Designing a minibinder against a YCII-related protein

The target is a YCII-related domain-containing protein from Actinomycetes, possibly one domain of a longer chain.

Target sequence: MCDDDRPPEAAPGRLLARDYWLVRSTPRPGTREADIAAHASDHVAWLLGLERDDVVLMSGPLLSGPGTGPGSGVTVLRAGDEETARRIAAEDPFVRAGLRTFEVYRWRVNEGSVGVRVSLGTGGYEWR

Starting binder, 85 residues: GMEIKYDPKAGLLTVRMPEFGAVYEIDVDPKDELQMRKLRKIIRILNKYRRLIYDNPGLSNDELYDLVDELLREILETARDPNVQ

Co-folded model of the target and the binder:
């Protein structure tokens, strides 16, 4: 059992080198904006709970493009595996209310950057 | 690997670690003695973490990101420290 003999699974230079679970949510036929609005409070509370538990990386509505409509969105989860991601996504109040469905993708983030600009004069910094 | 570039004319230290998606740009006034002491300390910190991150096989990806987080914290702490020697 010598780990130096095993080929690496990820490319060298693992920028973020993490797998996430991308949940693409799509309104069911007949879903209206008023239906979404009626459940928005519960939906936001569900997301804030996931954020507090460090389960959500980012989330937001899809505002245009093919297949978008009331309640369209993407939520990126730190879920560990597909079964967990599907279980979490199924608890979405919009899904429980029958307003939207979801598809789950394993998404590997290999490129991207987060930057900081630091001033040694002021001691302050800004994210970039 | 860790790419470090200092441009004294621009007063800018740039640090890149492409494997982690990290870019730090550090403004320094090269005529300010305190700021130059901070810069020299930051370079020592960068050399320490370059070894910890890149010369330490067997670390998991999570452990490597913990070290990258620690590196940034030490840079920001140095930037805020009015008493750097």
């Amino acid at each position: 059992m010598c780990d130096d003999d095993r080929p690496p699974e990820a490319a060298p230079g693992r920028l973020l080198a993490r797998d996430y679970w991308l949940v693409r949510s799509t309104p069911r036929p007949g879903t209206r904006e008023a239906d979404i609005a009626a459940h928005a409070s519960d939906h936001v509370a569900w997301l804030l709970g996931l954020e507090r538990d460090d389960v959500v990386l980012m989330s937001g509505p899809l505002l245009s493009g093919p297949g978008t409509g009331p309640g369209s969105g993407v939520t990126v989860l730190r879920a560990g595996d597909e079964e967990t991601a599907r279980r979490i996504a199924a608890e979405d109040p919009f899904v429980r209310a029958g307003l939207r469905t979801f598809e789950v993708y394993r998404w590997r983030v290999n490129e991207g950057s987060v930057g900081v600009r630091v001033s040694l004069g002021t001691g302050g910094y800004e994210w970039r | 690997g860790m790419e470090i570039k200092y441009d004294p004319k621009a007063g800018l230290l740039t640090v890149r670690m492409p494997e982690f998606g990290a870019v730090y740009e550090i403004d320094v006034d090269p005529k300010d003695e305190l700021q130059m002491r901070k810069l020299r300390k930051i370079i020592r910190i960068l050399n320490k973490y370059r070894r910890l991150i890149y010369d330490n096989p067997g670390l998991s990806n999570d452990e490597l990101y913990d070290l990258v987080d620690e590196l940034l914290r030490e840079i920001l702490e140095t930037a805020r420290d009015p008493n750097v020697q």

The site centres on a target strand running from Val114 to Ser119 and the loop residue after it, Leu120. The binder's third strand pairs with this stretch through backbone hydrogen bonds. Its first helix meets target Leu120, while its second reaches target Leu16, Val116, Val118 and Tyr125. All structures and binding outcomes here are computed, not measured. Each trial changes the baseline, meaning the best design so far.

Problem 1. What happens with phenylalanine in place of Glu19, in a binder loop?

Solution. The variant is predicted to bind worse. Glutamate only grazes target Gly13, Leu15 and Leu16, yet with phenylalanine the binder cannot be placed reliably. Those faint contacts do not explain the loss.

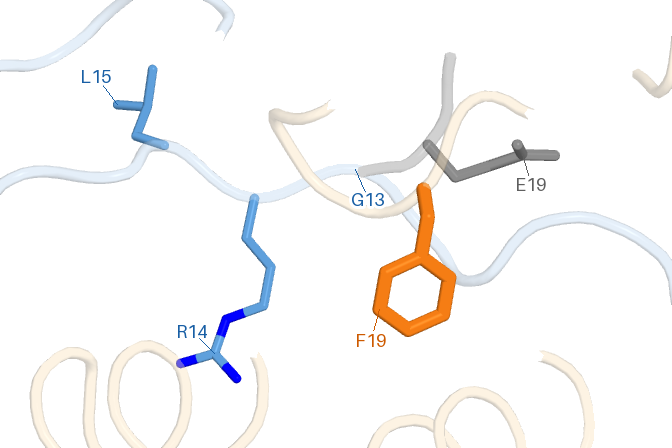
Phenylalanine (orange) in place of Glu19 (gray), with target Gly13, Arg14 and Leu15 in blue. Dashes in these pictures mark polar contacts in a single prediction; some don't hold up in repeat predictions, and the text doesn't count them.

Problem 2. How does aspartate fare in place of Ile26, on the binder's third strand?

Solution. The modelled interface deteriorates sharply. Isoleucine rests against target Val118 and Leu120, whereas the variant has no dependable bound position. Burying a carboxylate beside these hydrocarbon side chains would probably strip away its water without offering a polar partner.

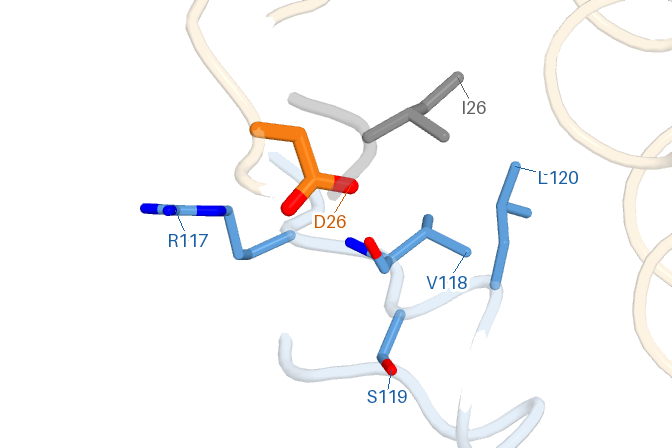
Aspartate in place of Ile26, with target Arg117 through Leu120.

Problem 3. On the same strand, what about proline in place of Gly21?

Solution. Predicted binding is about the same, so glycine stays. Proline keeps the backbone hydrogen bond with target Val114 and adds packing against Gly112 and Ser113, while binder Leu64 meets target Leu16. Extra contact need not bring a gain.

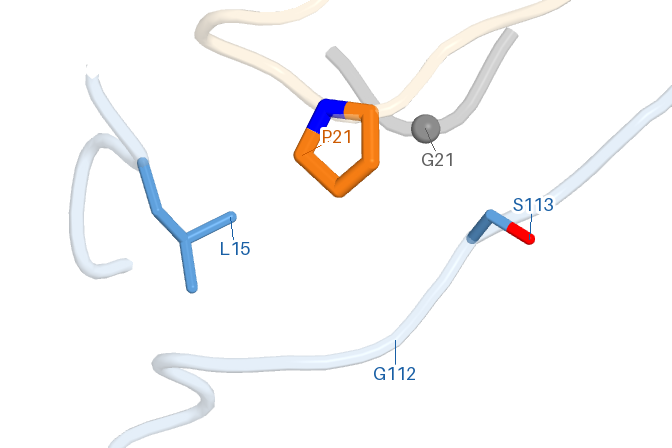
Proline in place of Gly21, with target Leu15, Gly112 and Ser113.

Problem 4. Back in the binder loop, what does leucine do in place of Glu19?

Solution. The modelled interface deteriorates. Glutamate's glancing contacts give way to an uncertain placement of the whole binder. Since both an aromatic and an aliphatic side chain lose ground, this position may prefer something polar.

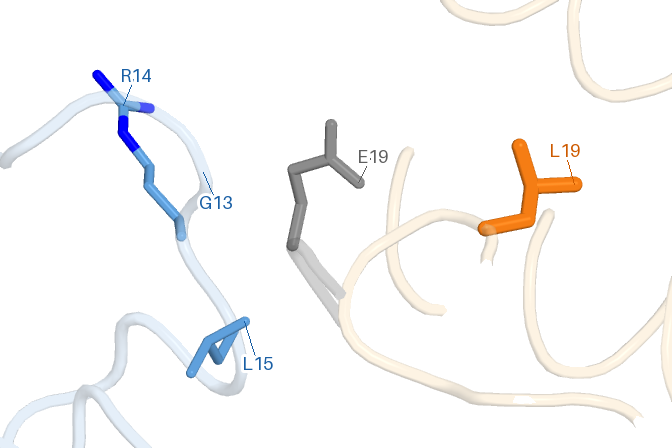
Leucine in place of Glu19, with target Gly13, Arg14 and Leu15.

Problem 5. What follows from methionine in place of Arg80, on the binder's second helix?

Solution. The prediction hardly moves, and arginine stays. Either side chain merely brushes target Gly123, suggesting that the charge matters little here.

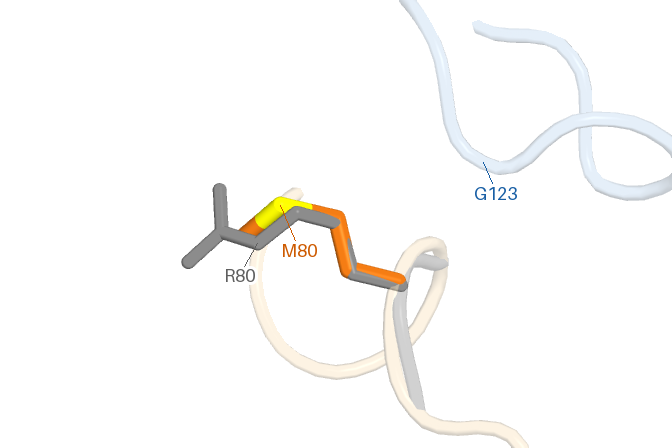
Methionine in place of Arg80, with target Gly123.

Problem 6. What if the binder takes phenylalanine in place of loop residue Glu19, arginine in place of strand residue Glu25, and tyrosine in place of helix residue Leu72?

Solution. It is predicted to bind far worse, and no trustworthy complex emerges. In the baseline, Glu25 forms salt bridges with target Arg117 and Arg128, and Leu72 lies against target Val116 and Trp127. Reversing the charge at 25 plausibly turns attraction into repulsion, but Phe19 is already harmful alone, and the blame cannot be apportioned.

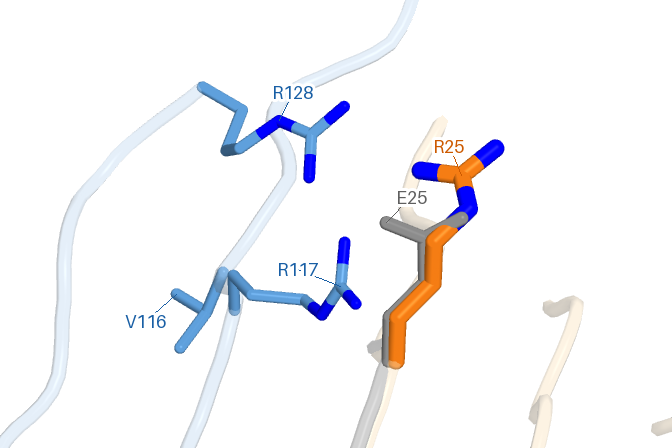
Arginine in place of Glu25, with target Val116, Arg117 and Arg128.

Problem 7. How does the binder respond to aspartate in place of Asn61, on its second helix?

Solution. Predicted binding stays level, and the swap is not kept. Asparagine skims target Arg14 and Leu16; aspartate has no lasting partner. Binder Asp66 gains a salt bridge with target Arg14, and binder Tyr65 shifts its packing from Leu16 to Arg14, so gains and losses may cancel.

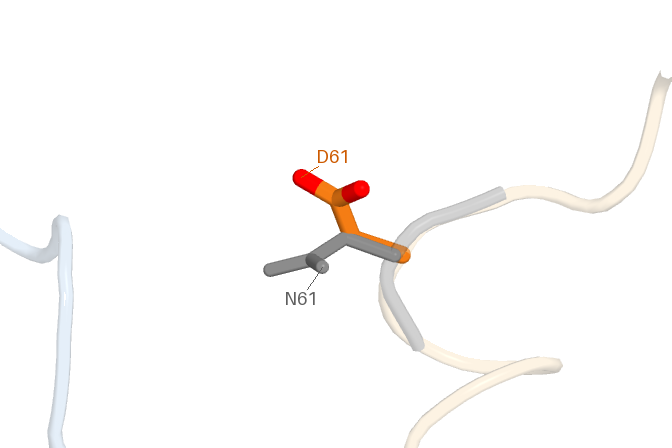
Aspartate in place of Asn61, with no target residue near enough to draw.

Problem 8. What comes of leucine in place of Tyr24, on the binder's third strand?

Solution. The modelled interface is about as good as before, so tyrosine remains. Leucine packs against target Val116, which tyrosine only grazes. However, the binder shifts, separating its Ile26 from target Val118 and its Tyr65 from target Leu16, perhaps offsetting the local gain.

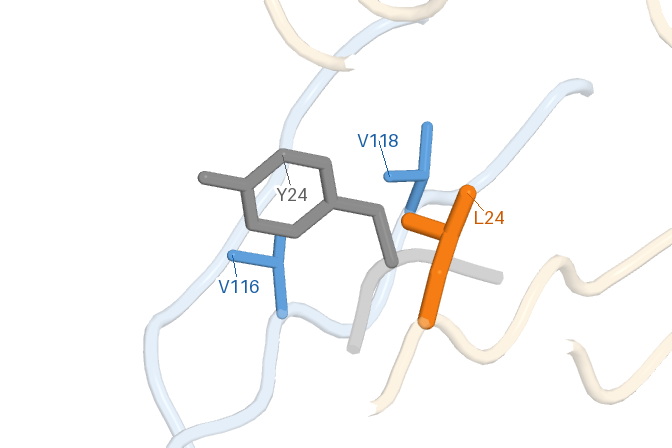
Leucine in place of Tyr24, with target Val116 and Val118.

Problem 9. Further along that strand, what about glutamine in place of Asp27?

Solution. This design is predicted to bind better and becomes the baseline. Backbone hydrogen bonds with target Val118 and Leu120 persist, while a salt bridge with Arg117 becomes a hydrogen bond. The longer, neutral amide may meet that arginine more comfortably, and glutamine generally suits strands better than aspartate does.

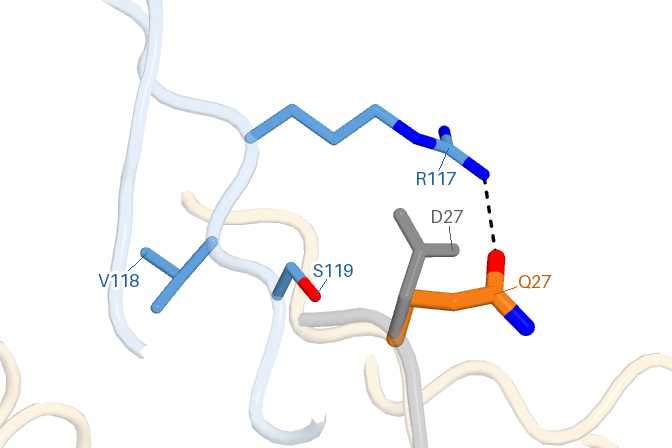
Glutamine in place of Asp27, with target Arg117, Val118 and Ser119.

Problem 10. What is the effect of arginine in place of Leu72, on the binder's second helix?

Solution. The modelled interface improves, and Arg72 joins Gln27 in the baseline. Leucine by now makes only slight contact with target Val116. Arginine reaches target Asp54 and forms a salt bridge, which apparently outweighs the nearby positive charge of target Arg78. Meanwhile, binder Arg73 trades its own salt bridge with Asp54 for packing and a hydrogen bond to that residue's backbone, and binder Gln27 loses its hydrogen bond to Arg117.

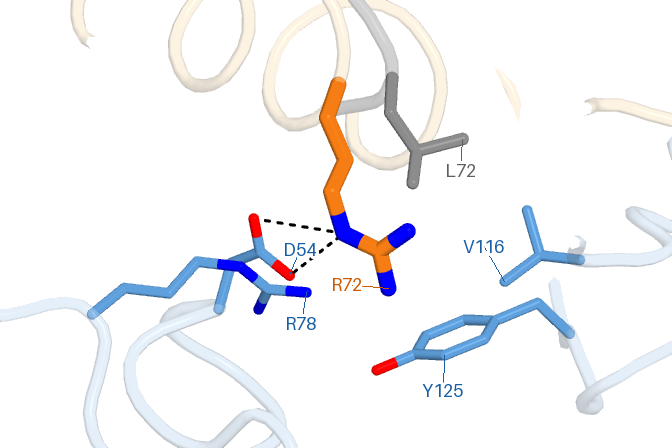
Arginine in place of Leu72, with target Asp54, Arg78, Val116 and Tyr125.

Problem 11. How does glutamate fare in place of Tyr24, on the binder's third strand?

Solution. Predicted binding is worse. In this baseline tyrosine rests against target Val116, which glutamate scarcely reaches, and binder Ile26 also loses its packing with target Val118. Together with the earlier tolerance of leucine, this suggests that position 24 needs nonpolar surface.

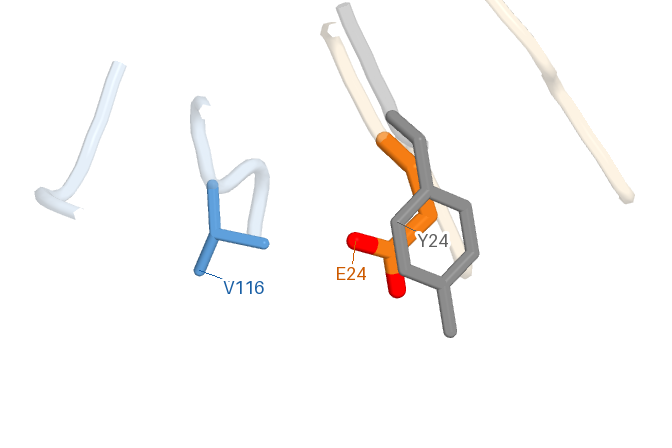
Glutamate in place of Tyr24, with target Val116.

Problem 12. What if the binder has tryptophan in place of Glu3 on its first strand, valine in place of Gln35 on its first helix, and methionine in place of Ala79 on its second?

Solution. The modelled interface deteriorates greatly, leaving the binder's position uncertain. In the baseline, Glu3 has no steady partner, Gln35 packs against target Leu120 and Gly121, and Ala79 sits lightly by the same loop. Valine may give up useful packing, or methionine may crowd the loop, but no swap is tested alone.

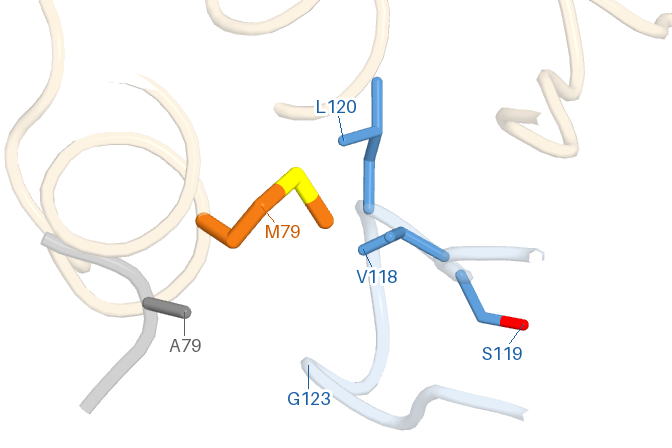
Methionine in place of Ala79, with target Val118, Ser119, Leu120 and Gly123.

Problem 13. What about aspartate in place of Glu19 in the binder loop, glutamine in place of Ala22 on the third strand, and glutamate in place of Lys48 on the first helix?

Solution. The combination is predicted to bind better, and all three swaps enter the baseline. Asp19 packs against target Arg14, where glutamate only brushed Leu16. Position 22 still skims target Val114, and position 48 stays out of contact. Elsewhere, binder Arg73 regains its salt bridge with target Asp54, and binder Leu76 settles against target Val118. A short acidic side chain beside Arg14 is a plausible contributor, though the credit belongs to the set.

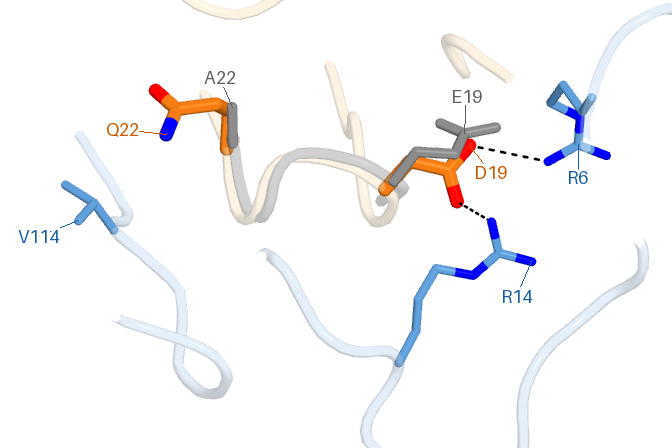
Aspartate in place of Glu19 and glutamine in place of Ala22, with target Arg6, Arg14 and Val114.

Problem 14. What does lysine do in place of Asp55, on the binder's first helix?

Solution. The prediction is essentially unchanged, and aspartate stays. Neither residue holds a contact with the target, which probably explains why even a charge reversal is tolerated.

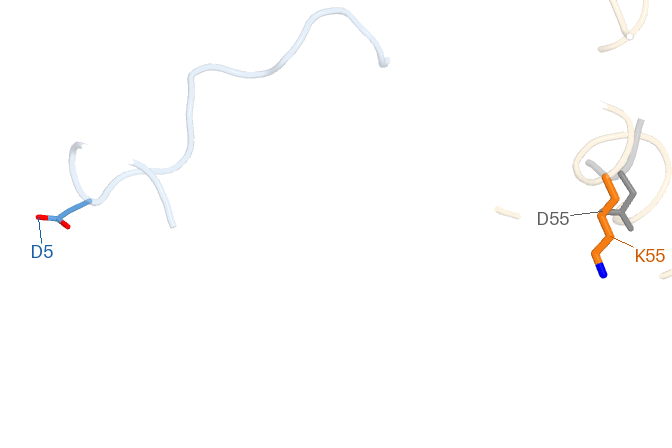
Lysine in place of Asp55, with target Asp5.

Problem 15. And methionine in place of Leu76, on the binder's second helix?

Solution. The modelled interface holds steady, so leucine is retained. Both side chains nestle against target Val118 and Tyr125, a patch that seems to accept either of these similarly sized hydrophobic residues.

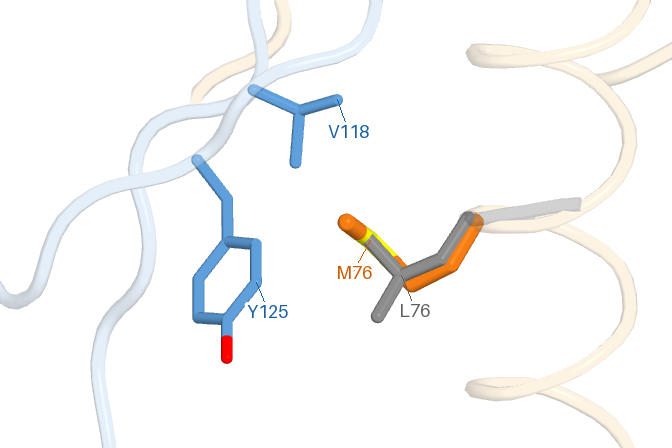
Methionine in place of Leu76, with target Val118 and Tyr125.

Problem 16. What happens with arginine in place of Leu39 on the binder's first helix, plus proline in place of Asp69 and valine in place of Arg72 on its second?

Solution. The variant is predicted to bind far worse. Position 39 still grazes target Leu120, but the salt bridges from Asp69 to target Arg18 and from Arg72 to target Asp54 vanish. The binder shifts, and its Asn61 and Tyr65 lose hydrogen bonds to the target backbone. Lost charge pairing and a helix distorted by proline are both plausible causes.

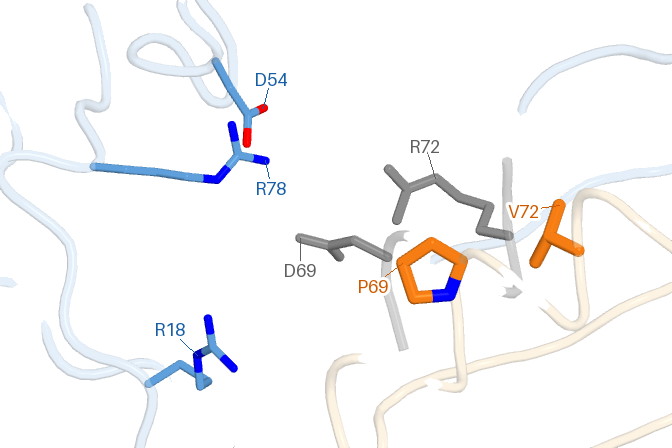
Proline in place of Asp69 and valine in place of Arg72, with target Arg18, Asp54 and Arg78.

Problem 17. Along the binder's second helix, what follows from valine in place of Tyr65, glutamine in place of Asp69, and aspartate in place of Arg72?

Solution. The modelled interface deteriorates severely, with no reliable bound arrangement. The swaps remove the tyrosine that hydrogen-bonds to the backbone of target Leu16 and leans on Arg18, along with the charges that positions 69 and 72 pair with target Arg18 and Asp54. Asp72 might also repel Asp54, though the effects cannot be separated.

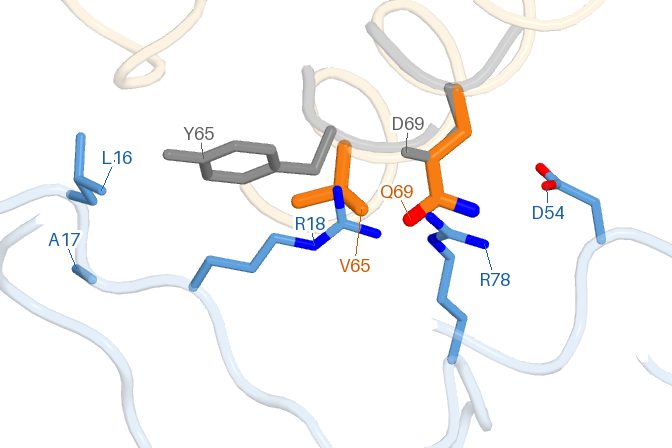
Valine in place of Tyr65 and glutamine in place of Asp69, with target Leu16, Ala17, Arg18, Asp54 and Arg78.

Problem 18. How does the binder fare with just leucine in place of Arg72?

Solution. It is predicted to bind worse, so arginine stays. The salt bridge with target Asp54 gives way to a faint touch on Val116, and binder Arg73 stops packing against Asp54. This reversal supports the inference that the position benefits from a long, positive side chain.

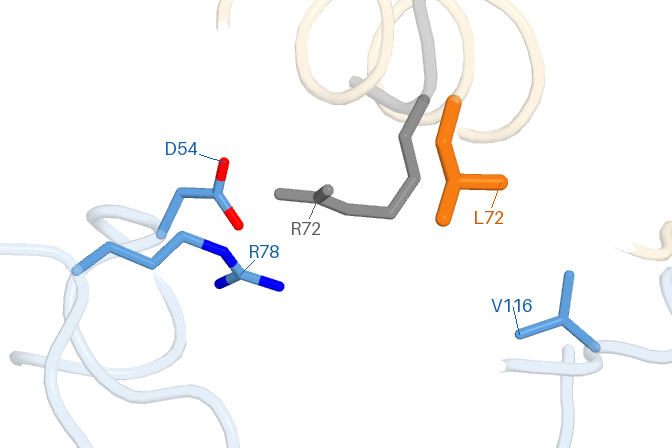
Leucine in place of Arg72, with target Asp54, Arg78 and Val116.

The best design comes from trial 13 and is predicted to bind far better than the start, with a confidently modelled interface. It carries Asp19, Gln22, Gln27, Glu48 and Arg72.

Final sequence: GMEIKYDPKAGLLTVRMPDFGQVYEIQVDPKDELQMRKLRKIIRILNEYRRLIYDNPGLSNDELYDLVDELRREILETARDPNVQ

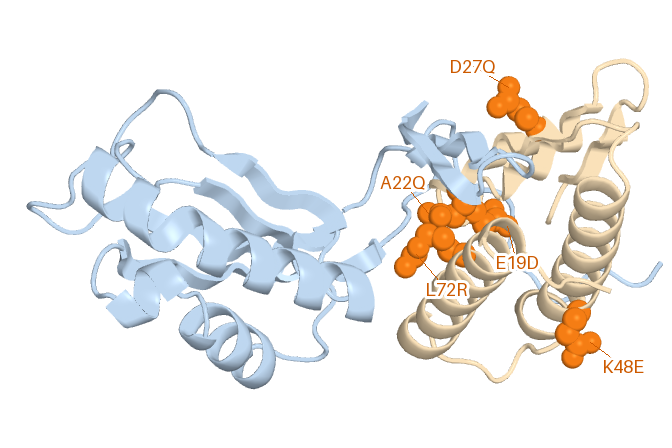
The final complex, with the target pale blue, the binder pale orange, and side chains that differ from the start as orange spheres.

What, then, does this target want? The predictions favor a binder strand whose positions 21, 23, 25 and 27 hydrogen-bond to the target backbone from Val114 to Leu120. Facing target Arg117, they favor acidic Glu25 and neutral Gln27. Against target Val116, Val118, Leu120 and Tyr125, they favor nonpolar surface, supplied by binder Tyr24, Ile26, Val28, Ile42 and leucine or methionine at 76. Binder Gln35 and Lys38 help enclose Leu120.

Along the second helix, the favored pattern is complementary charge: binder Arg72 and Arg73 toward target Asp54, and binder Asp69, with Tyr65 beside it, toward target Arg18. Of these, only Arg72 is supported by single swaps. The predictions disfavor acidic residues at binder positions 24 and 26, bulky hydrophobic residues at 19, and combinations that reverse the charge at 25, alter the packing around the target's Leu120 loop, or strip the second helix of its polar contacts.